Minibinder variants against the small subunit of assimilatory nitrite reductase

The target was the assimilatory nitrite reductase [NAD(P)H] small subunit, or possibly one domain of it. Its binding site combined hydrophobic side chains on strands with surrounding loops and a short helical stretch, which offered charged groups and exposed backbone. A 92-residue minibinder met this surface with its first two helices.

Target sequence: MIQTKEKIKVMRAEDLPIQIGKEVQMKGMSIVLFRLSNGDIRAVENRCPHKNGPLAEGIVSGEFVFCPLHDWKISLLTGEVQKPDDGCIQTYEVEVIDDDIYIYM

Starting binder sequence: GGLSREELKEVRMEIKKLVRSLRRKGDEDKVEEVMEAFDASEKLAEEAKNLEKAKEAVERAAREIKRRKTPEEKLQAIRDYVRELREIVANQ

Backbone model:
Amino acid sequence: MIQTKEKIKVMRAEDLPIQIGKEVQMKGMSIVLFRLSNGDIRAVENRCPHKNGPLAEGIVSGEFVFCPLHDWKISLLTGEVQKPDDGCIQTYEVEVIDDDIYIYM
Amino acid sequence: GGLSREELKEVRMEIKKLVRSLRRKGDEDKVEEVMEAFDASEKLAEEAKNLEKAKEAVERAAREIKRRKTPEEKLQAIRDYVRELREIVANQ
Repeated sequence: MIQTKEKIKVMRAEDLPIQIGKEVQMKGMSIVLFRLSNGDIRAVENRCPHKNGPLAEGIVSGEFVFCPLHDWKISLLTGEVQKPDDGCIQTYEVEVIDDDIYIYM
Repeated sequence: GGLSREELKEVRMEIKKLVRSLRRKGDEDKVEEVMEAFDASEKLAEEAKNLEKAKEAVERAAREIKRRKTPEEKLQAIRDYVRELREIVANQ
């Protein structure tokens, strides 16, 4: 049986500042949204795979967030932790319609 | 290219500490300014080919951000760091 993802309205795009993560709770999950310097909006699990650091509090450069606890570098595009560390986080598809941000989960 | 994670560790740490402090104060405008400067600095450090000068800039920035007392002074140290890196890249 194929599971379909639900399209969920999260927030207005105008309320998401550049490079500052905004945490939202959806379906019991902590999710963080980032607007990258190139304008892309990404949505990921708000939890570093190492010790559950809150990625919403991380600093951001390019496609990467740096976990506030141990400086793990994680791609917001792929969810993959960058070398020399290892791991991954869940990413979510994002769509912007009429300045409303939606995620699929 | 670029400097290693270890070479950038201290300047990144000082910037993270400043962002954490500003978030606790609710100063989102200054957080945005610091994050923009951080992003610029990371891109420029990756582009820099004169690694000796880039390393000196990083070490100076870490010391200056740590030494200065106010968030405004720390942000200026980050902007000075960006300016120094931009000059390094421009002279390539």

All structures and binding effects described here were computed and would need confirming by experiment. Each design made one change to the incumbent, the best binder up to that point, and a change was carried forward only where stated.

1. Next to the incumbent, the p.Arg23Leu design was predicted to bind worse. On binder helix 1, Arg23 had rested against target Glu57 and hydrogen-bonded to the backbone of target Ala56 and Glu57. The variant could not be placed reliably, but a leucine side chain cannot make such bonds, which may explain the loss.

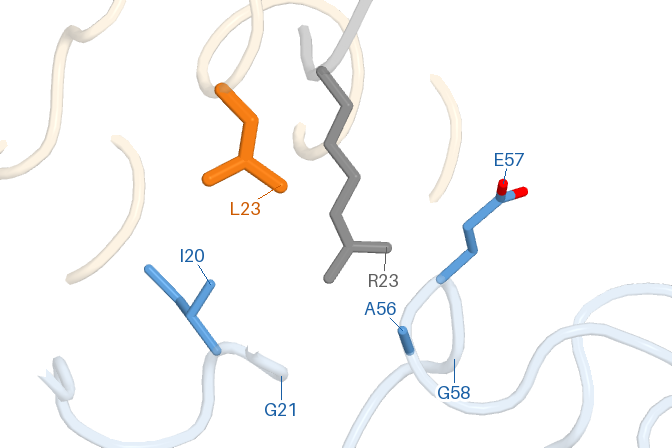
The p.Arg23Leu change, with the old side chain in gray, the new one in orange, and target residues including Ala56 and Glu57 in blue. Throughout, dashed lines are the polar contacts of just the one model drawn; the text follows the consensus of the predictions, so the two can differ.

2. The short version for p.Arg12Ser was weaker predicted binding. Binder Arg12, on helix 1, had lain against target Phe66. No dependable model of the new complex emerged, though serine was probably too short to cover that aromatic ring.

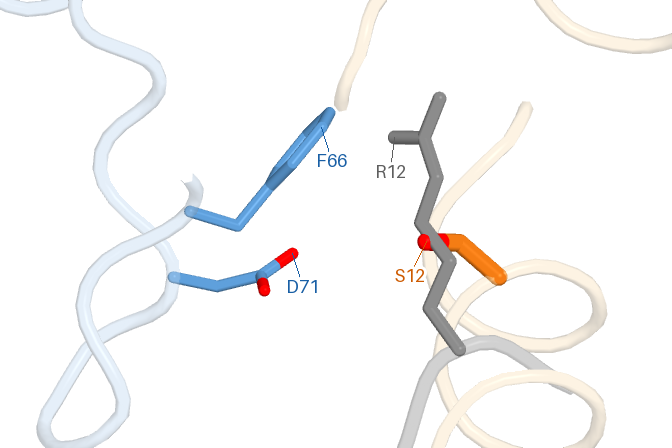
The p.Arg12Ser change beside target Phe66 and Asp71.

3. The p.Arg12Glu design was flagged in the modelling as probably looser than the incumbent. Its placement was uncertain, leaving the fate of the contact with target Phe66 unknown. Glutamate retained more length than serine but reversed the charge, which may have been unwelcome near target Asp71.

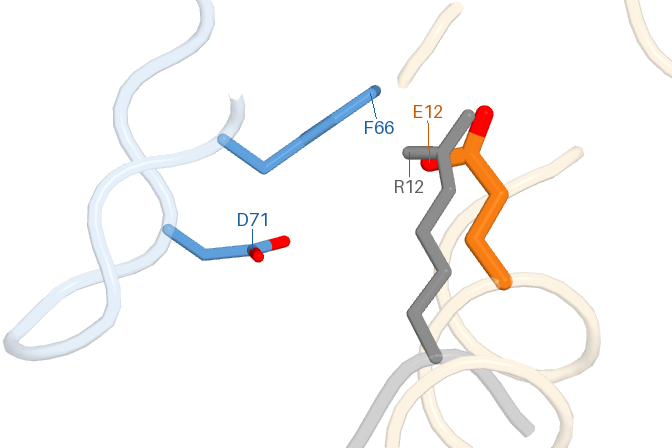
The p.Arg12Glu change beside target Phe66 and Asp71.

4. With p.Glu32Asp, the modelled complex seemed more loosely bound. Glu32, on binder helix 2, had only grazed Ile18 and Ile20 in a target loop. A shorter side chain would plausibly reach that loop even less well, although there was no trustworthy geometry to check this against.

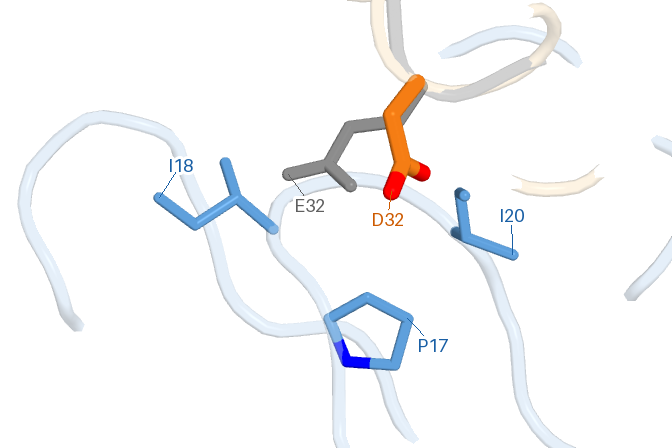
The p.Glu32Asp variant laid onto the incumbent's pose, with target Pro17, Ile18 and Ile20.

5. Against the target, the p.Lys43Leu design was predicted to perform worse than the incumbent. Binder Lys43, on helix 2, had made only marginal contact with target Ser37, and the variant's binding arrangement was unresolved. The contacts did not explain this result.

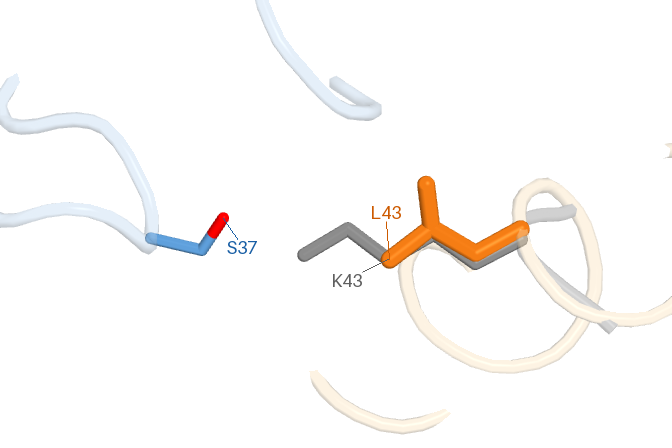
The p.Lys43Leu variant laid onto the incumbent's pose, with target Ser37.

6. Compared with the incumbent, the p.Glu32Gln design was predicted to bind far better. Where glutamate had skimmed target Ile18 and Ile20, glutamine settled against both and hydrogen-bonded to the Ile18 backbone. An amide keeps glutamate's reach, can donate a hydrogen bond and is easier to bury beside hydrophobic groups, which probably suited this loop. Elsewhere, binder Lys16 gained a hydrogen bond to the backbone of target Cys67, while binder Arg23 lost its contacts with target Glu57. This design became the incumbent.

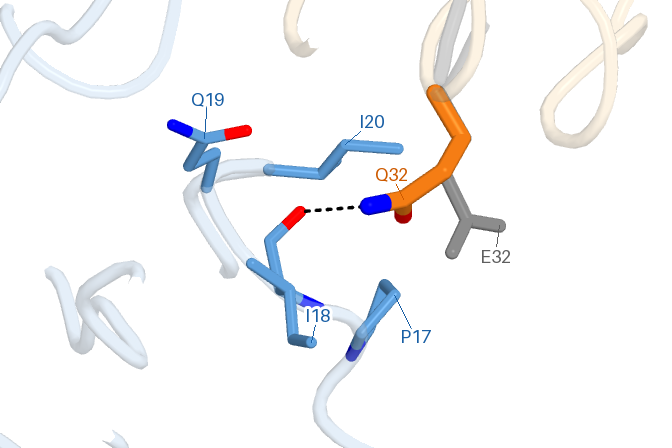
The p.Glu32Gln change with target Pro17, Ile18, Gln19 and Ile20.

7. In short, p.Val19Leu gave far worse predicted binding. Val19, on binder helix 1, had sat against the target strand residue Ile59. Leucine is also hydrophobic, so its extra size or different branching may have spoiled a close fit, but the variant yielded no reliable pose to confirm that.

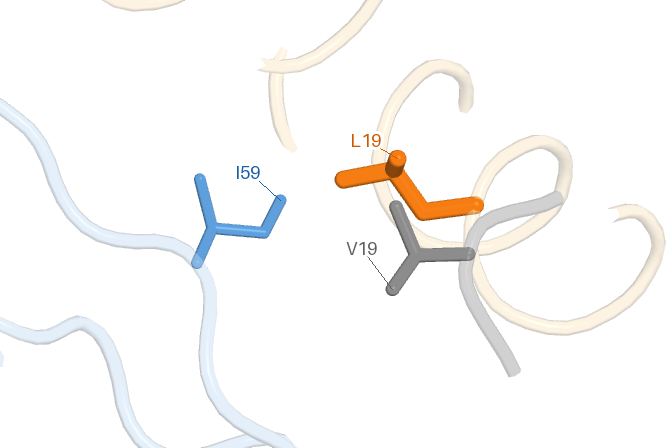
The p.Val19Leu change next to target Ile59.

8. The calculation flagged p.Glu36Asp as probably looser than the incumbent. At this position on binder helix 2, both glutamate and aspartate merely brushed target Gln19. The contacts offered no reason for the difference.

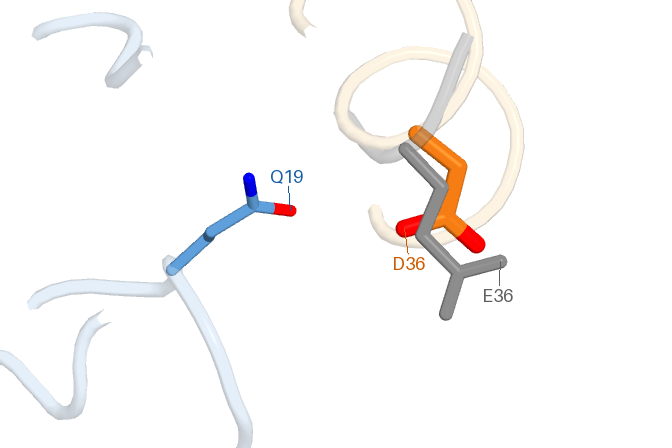
The p.Glu36Asp change next to target Gln19.

9. With p.Glu28Arg, the complex was predicted to be far more loosely bound. Binder Glu28, on helix 2, had formed a salt bridge with target Lys22. The new complex could not be modelled with confidence, but reversing the charge presumably turned that attraction into repulsion.

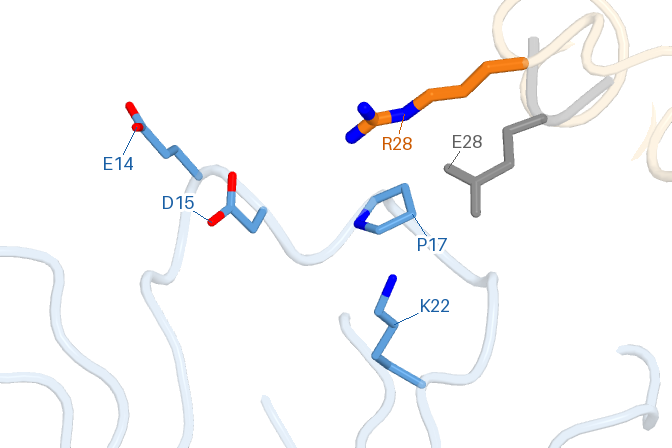
The p.Glu28Arg change with target Glu14, Asp15, Pro17 and Lys22.

10. Against the target, the p.Asp39Asn design was expected to perform far worse than the incumbent. Asp39, on binder helix 2, had nestled against target Gln19 and Ser61, hydrogen-bonding to both and to the backbone of target Gly62. Asparagine has nearly the same shape but drops the charge and trades an acceptor oxygen for a donor group. This suggested that the polar patch preferred a carboxylate, though the variant's placement remained unclear.

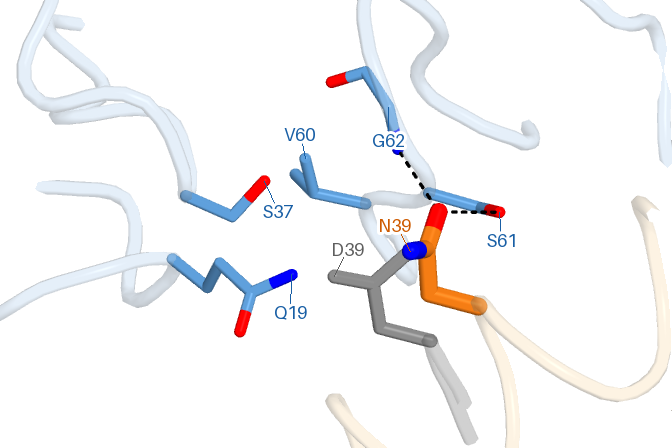
The p.Asp39Asn change with target Gln19, Ser37, Ser61 and Gly62.

11. Next to the incumbent, the p.Arg5Val design had weaker computed binding. Arg5, near the start of binder helix 1, had leaned on target Pro84 and formed a salt bridge with target Asp85, whereas valine scarcely reached target Lys83 and Pro84. Binder Arg23 regained contact with target Glu57, but binder Lys16 lost its bond to the backbone of target Cys67. The missing charge pair was a likely cause of the decline.

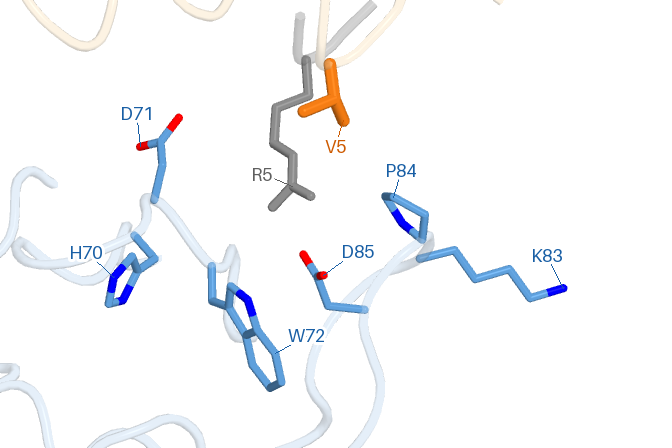
The p.Arg5Val change with target residues including Lys83, Pro84 and Asp85.

12. The short version for p.Met35Leu was likely no change in predicted binding. Met35, on binder helix 2, had contacted target Gln19 and Ile59, and leucine kept both while adding target Ile20. Either aliphatic side chain appeared to fill the space adequately, and the incumbent kept methionine.

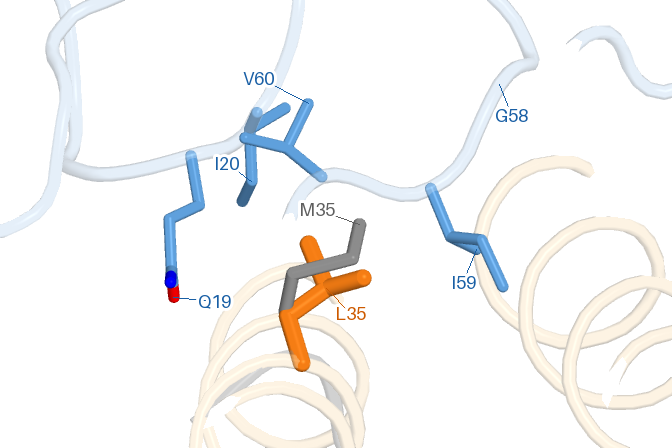
The p.Met35Leu change with target Gln19, Ile20, Ile59 and Val60.

13. The p.Asp39His design was flagged by the prediction as probably far looser than the incumbent. Without a credible pose, it was unclear whether any hydrogen bonds to target Gln19, Ser61 and Gly62 survived. Histidine is bulkier than aspartate and, like asparagine, lacks its negative charge, which again pointed to a preference for a carboxylate.

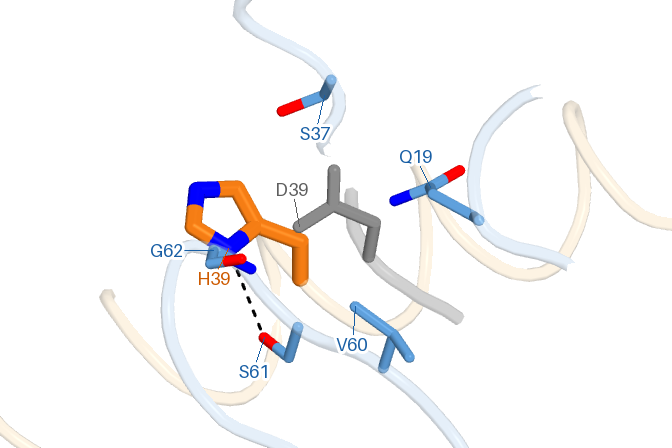
The p.Asp39His change with target Gln19, Ser37, Ser61 and Gly62.

14. With p.Met35Tyr, the modelled complex seemed far more loosely bound. Tyrosine retained methionine's contacts with target Gln19 and Ile59, added target Ile20 and hydrogen-bonded to the backbone of target Gly58. However, binder Asp39 lost its hydrogen bond to target Gln19. Since leucine had been tolerated, the large, rigid ring may have disturbed the neighboring polar network at a cost that outweighed its new contacts.

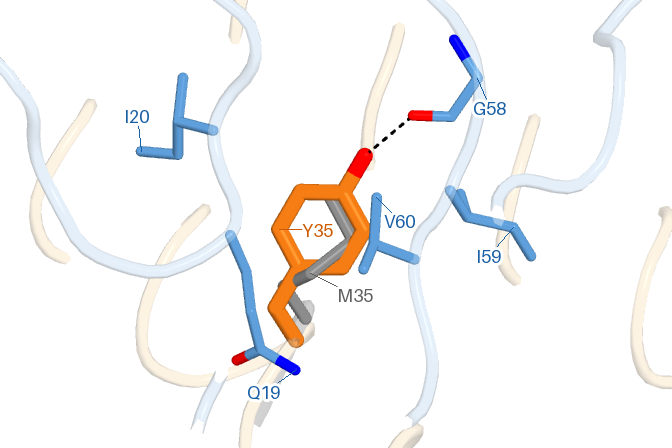
The p.Met35Tyr change with target Gln19, Ile20, Gly58 and Ile59.

15. Against the target, the p.Ile15Trp design was predicted to fare far worse than the incumbent. Ile15, on binder helix 1, had hardly reached target Ile59, while tryptophan pressed against it. Two hydrogen bonds disappeared, from binder Lys16 to the backbone of target Cys67 and from binder Asp39 to target Gln19. Losses on both helices suggested that the bulky ring had shifted how the binder sat.

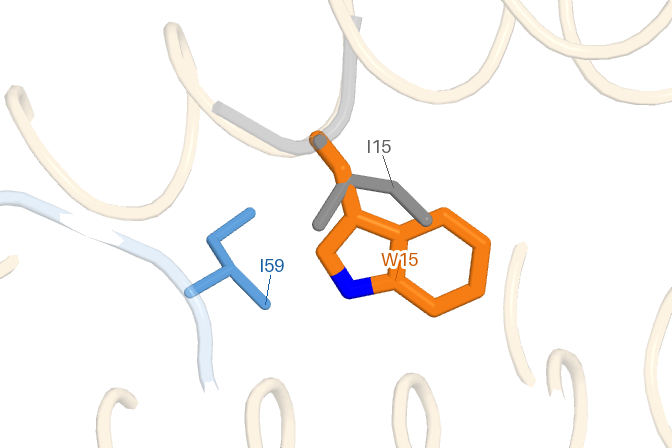
The p.Ile15Trp change next to target Ile59.

16. Set beside the incumbent, the p.Asp39Glu design was predicted to bind far better. Glutamate kept the hydrogen bonds to target Gln19 and the Gly62 backbone and still lay against target Ser61, but it bonded to target Ser37 in place of Ser61. Binder Ile15 also closed onto target Ile59, and binder Arg23 gained a hydrogen bond to the backbone of target Gly21. The extra methylene probably let the carboxylate engage the patch while the helices seated more comfortably. This design, which also carried Gln32, became the incumbent.

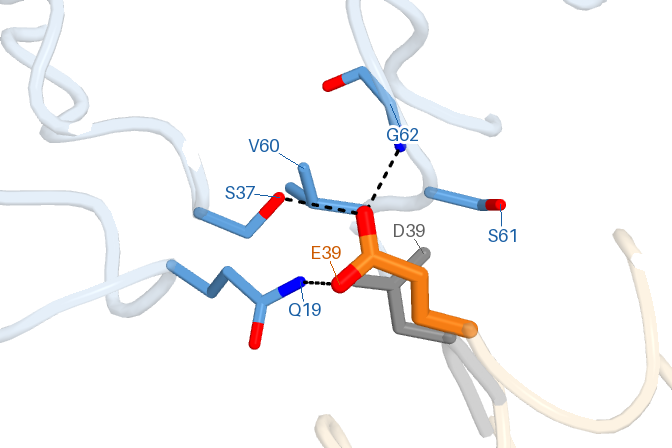
The p.Asp39Glu change with target Gln19, Ser37, Ser61 and Gly62.

17. In brief, p.Lys16Asn gave better predicted binding. Lys16, on binder helix 1, had touched target Ile59, Pro68 and Asp71, with a salt bridge to Asp71 and a hydrogen bond to the Cys67 backbone. Asparagine gave up those two bonds, stayed against target Ile59 and Pro68, and hydrogen-bonded to the backbone of target Ile59 and Phe66. Binder Arg5 gained a bond to the backbone of target His70 and binder Lys9 met target Asp71, although binder Arg12 came close to the like charge of target Lys73. A compact amide paired with backbone apparently suited this spot better than a long, charged side chain. The change was carried forward.

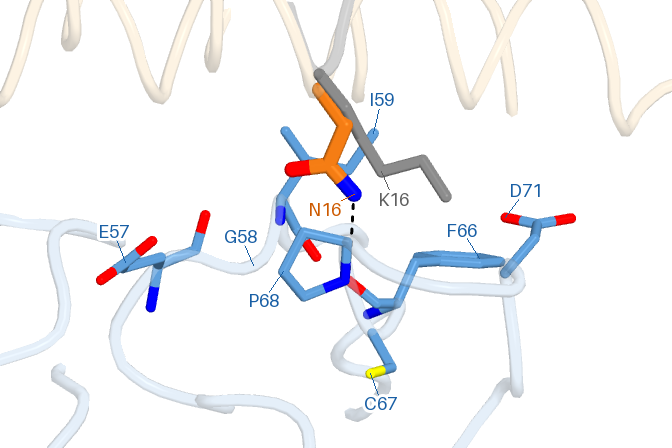
The p.Lys16Asn change with target Ile59, Phe66, Cys67, Pro68 and Asp71.

18. The modelling flagged p.Glu39Lys as probably far looser than the incumbent. Lysine lost glutamate's hydrogen bonds to target Gln19, Ser37 and Gly62 and its contact with Ser61, keeping only a glancing touch on Ser37. Contacts on helix 1 also moved, with binder Arg5 exchanging target His70 and Pro84 for Phe66 and Lys73, and binder Arg12 shifting its packing from target Asp71 to Ile59. Lysine's charged amine cannot accept hydrogen bonds, which probably made it a poor substitute for the carboxylate.

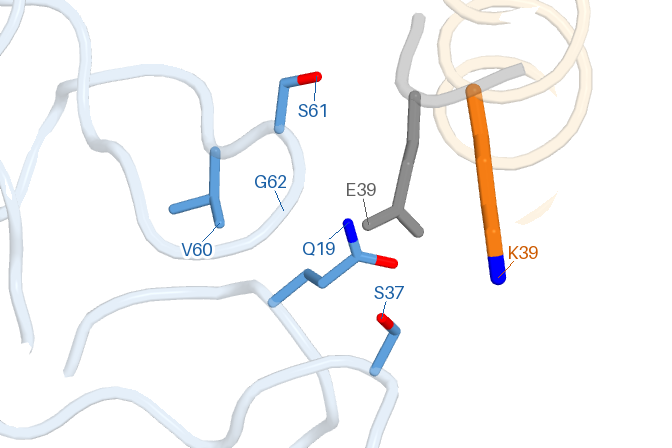
The p.Glu39Lys change with target Gln19, Ser37, Ser61 and Gly62.

The best design overall was design 17, combining p.Lys16Asn, p.Glu32Gln and p.Asp39Glu. It was predicted to bind far better than the starting binder, and its interface was modelled with confidence.

Final binder sequence: GGLSREELKEVRMEINKLVRSLRRKGDEDKVQEVMEAFEASEKLAEEAKNLEKAKEAVERAAREIKRRKTPEEKLQAIRDYVRELREIVANQ

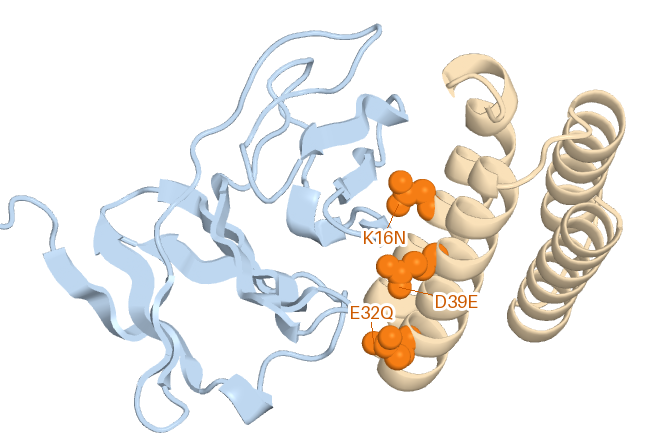
The whole final complex, with the target in pale blue, the binder in pale orange and the side chains that differ from the start as orange spheres.

For this target, the predictions favored a closely fitted hydrophobic center around target Ile59, covered by binder Ile15, Val19, Met35 and Phe38, the last of which was never varied. Leucine served about as well as methionine at binder position 35. Added bulk was strongly disfavored, whether as tryptophan at 15, leucine at 19 or tyrosine at 35.

Around that center, the predictions favored polar side chains of particular lengths. These were a short amide at binder position 16 for the backbone of target Ile59 and Phe66, a longer amide at 32 beside target Ile18, and a carboxylate at 39, preferably glutamate, for target Gln19, Ser37 and Gly62. At the rim, they favored keeping binder Arg5 for target Asp85, binder Arg12 for target Phe66 and Asp71, binder Arg23 for exposed target backbone, and binder Glu28 for target Lys22. They weighed most heavily against losing the acid at binder position 39 or reversing the charge at 28, and also against replacing those arginines, shortening positions 32 or 36 to aspartate, or putting leucine at 43.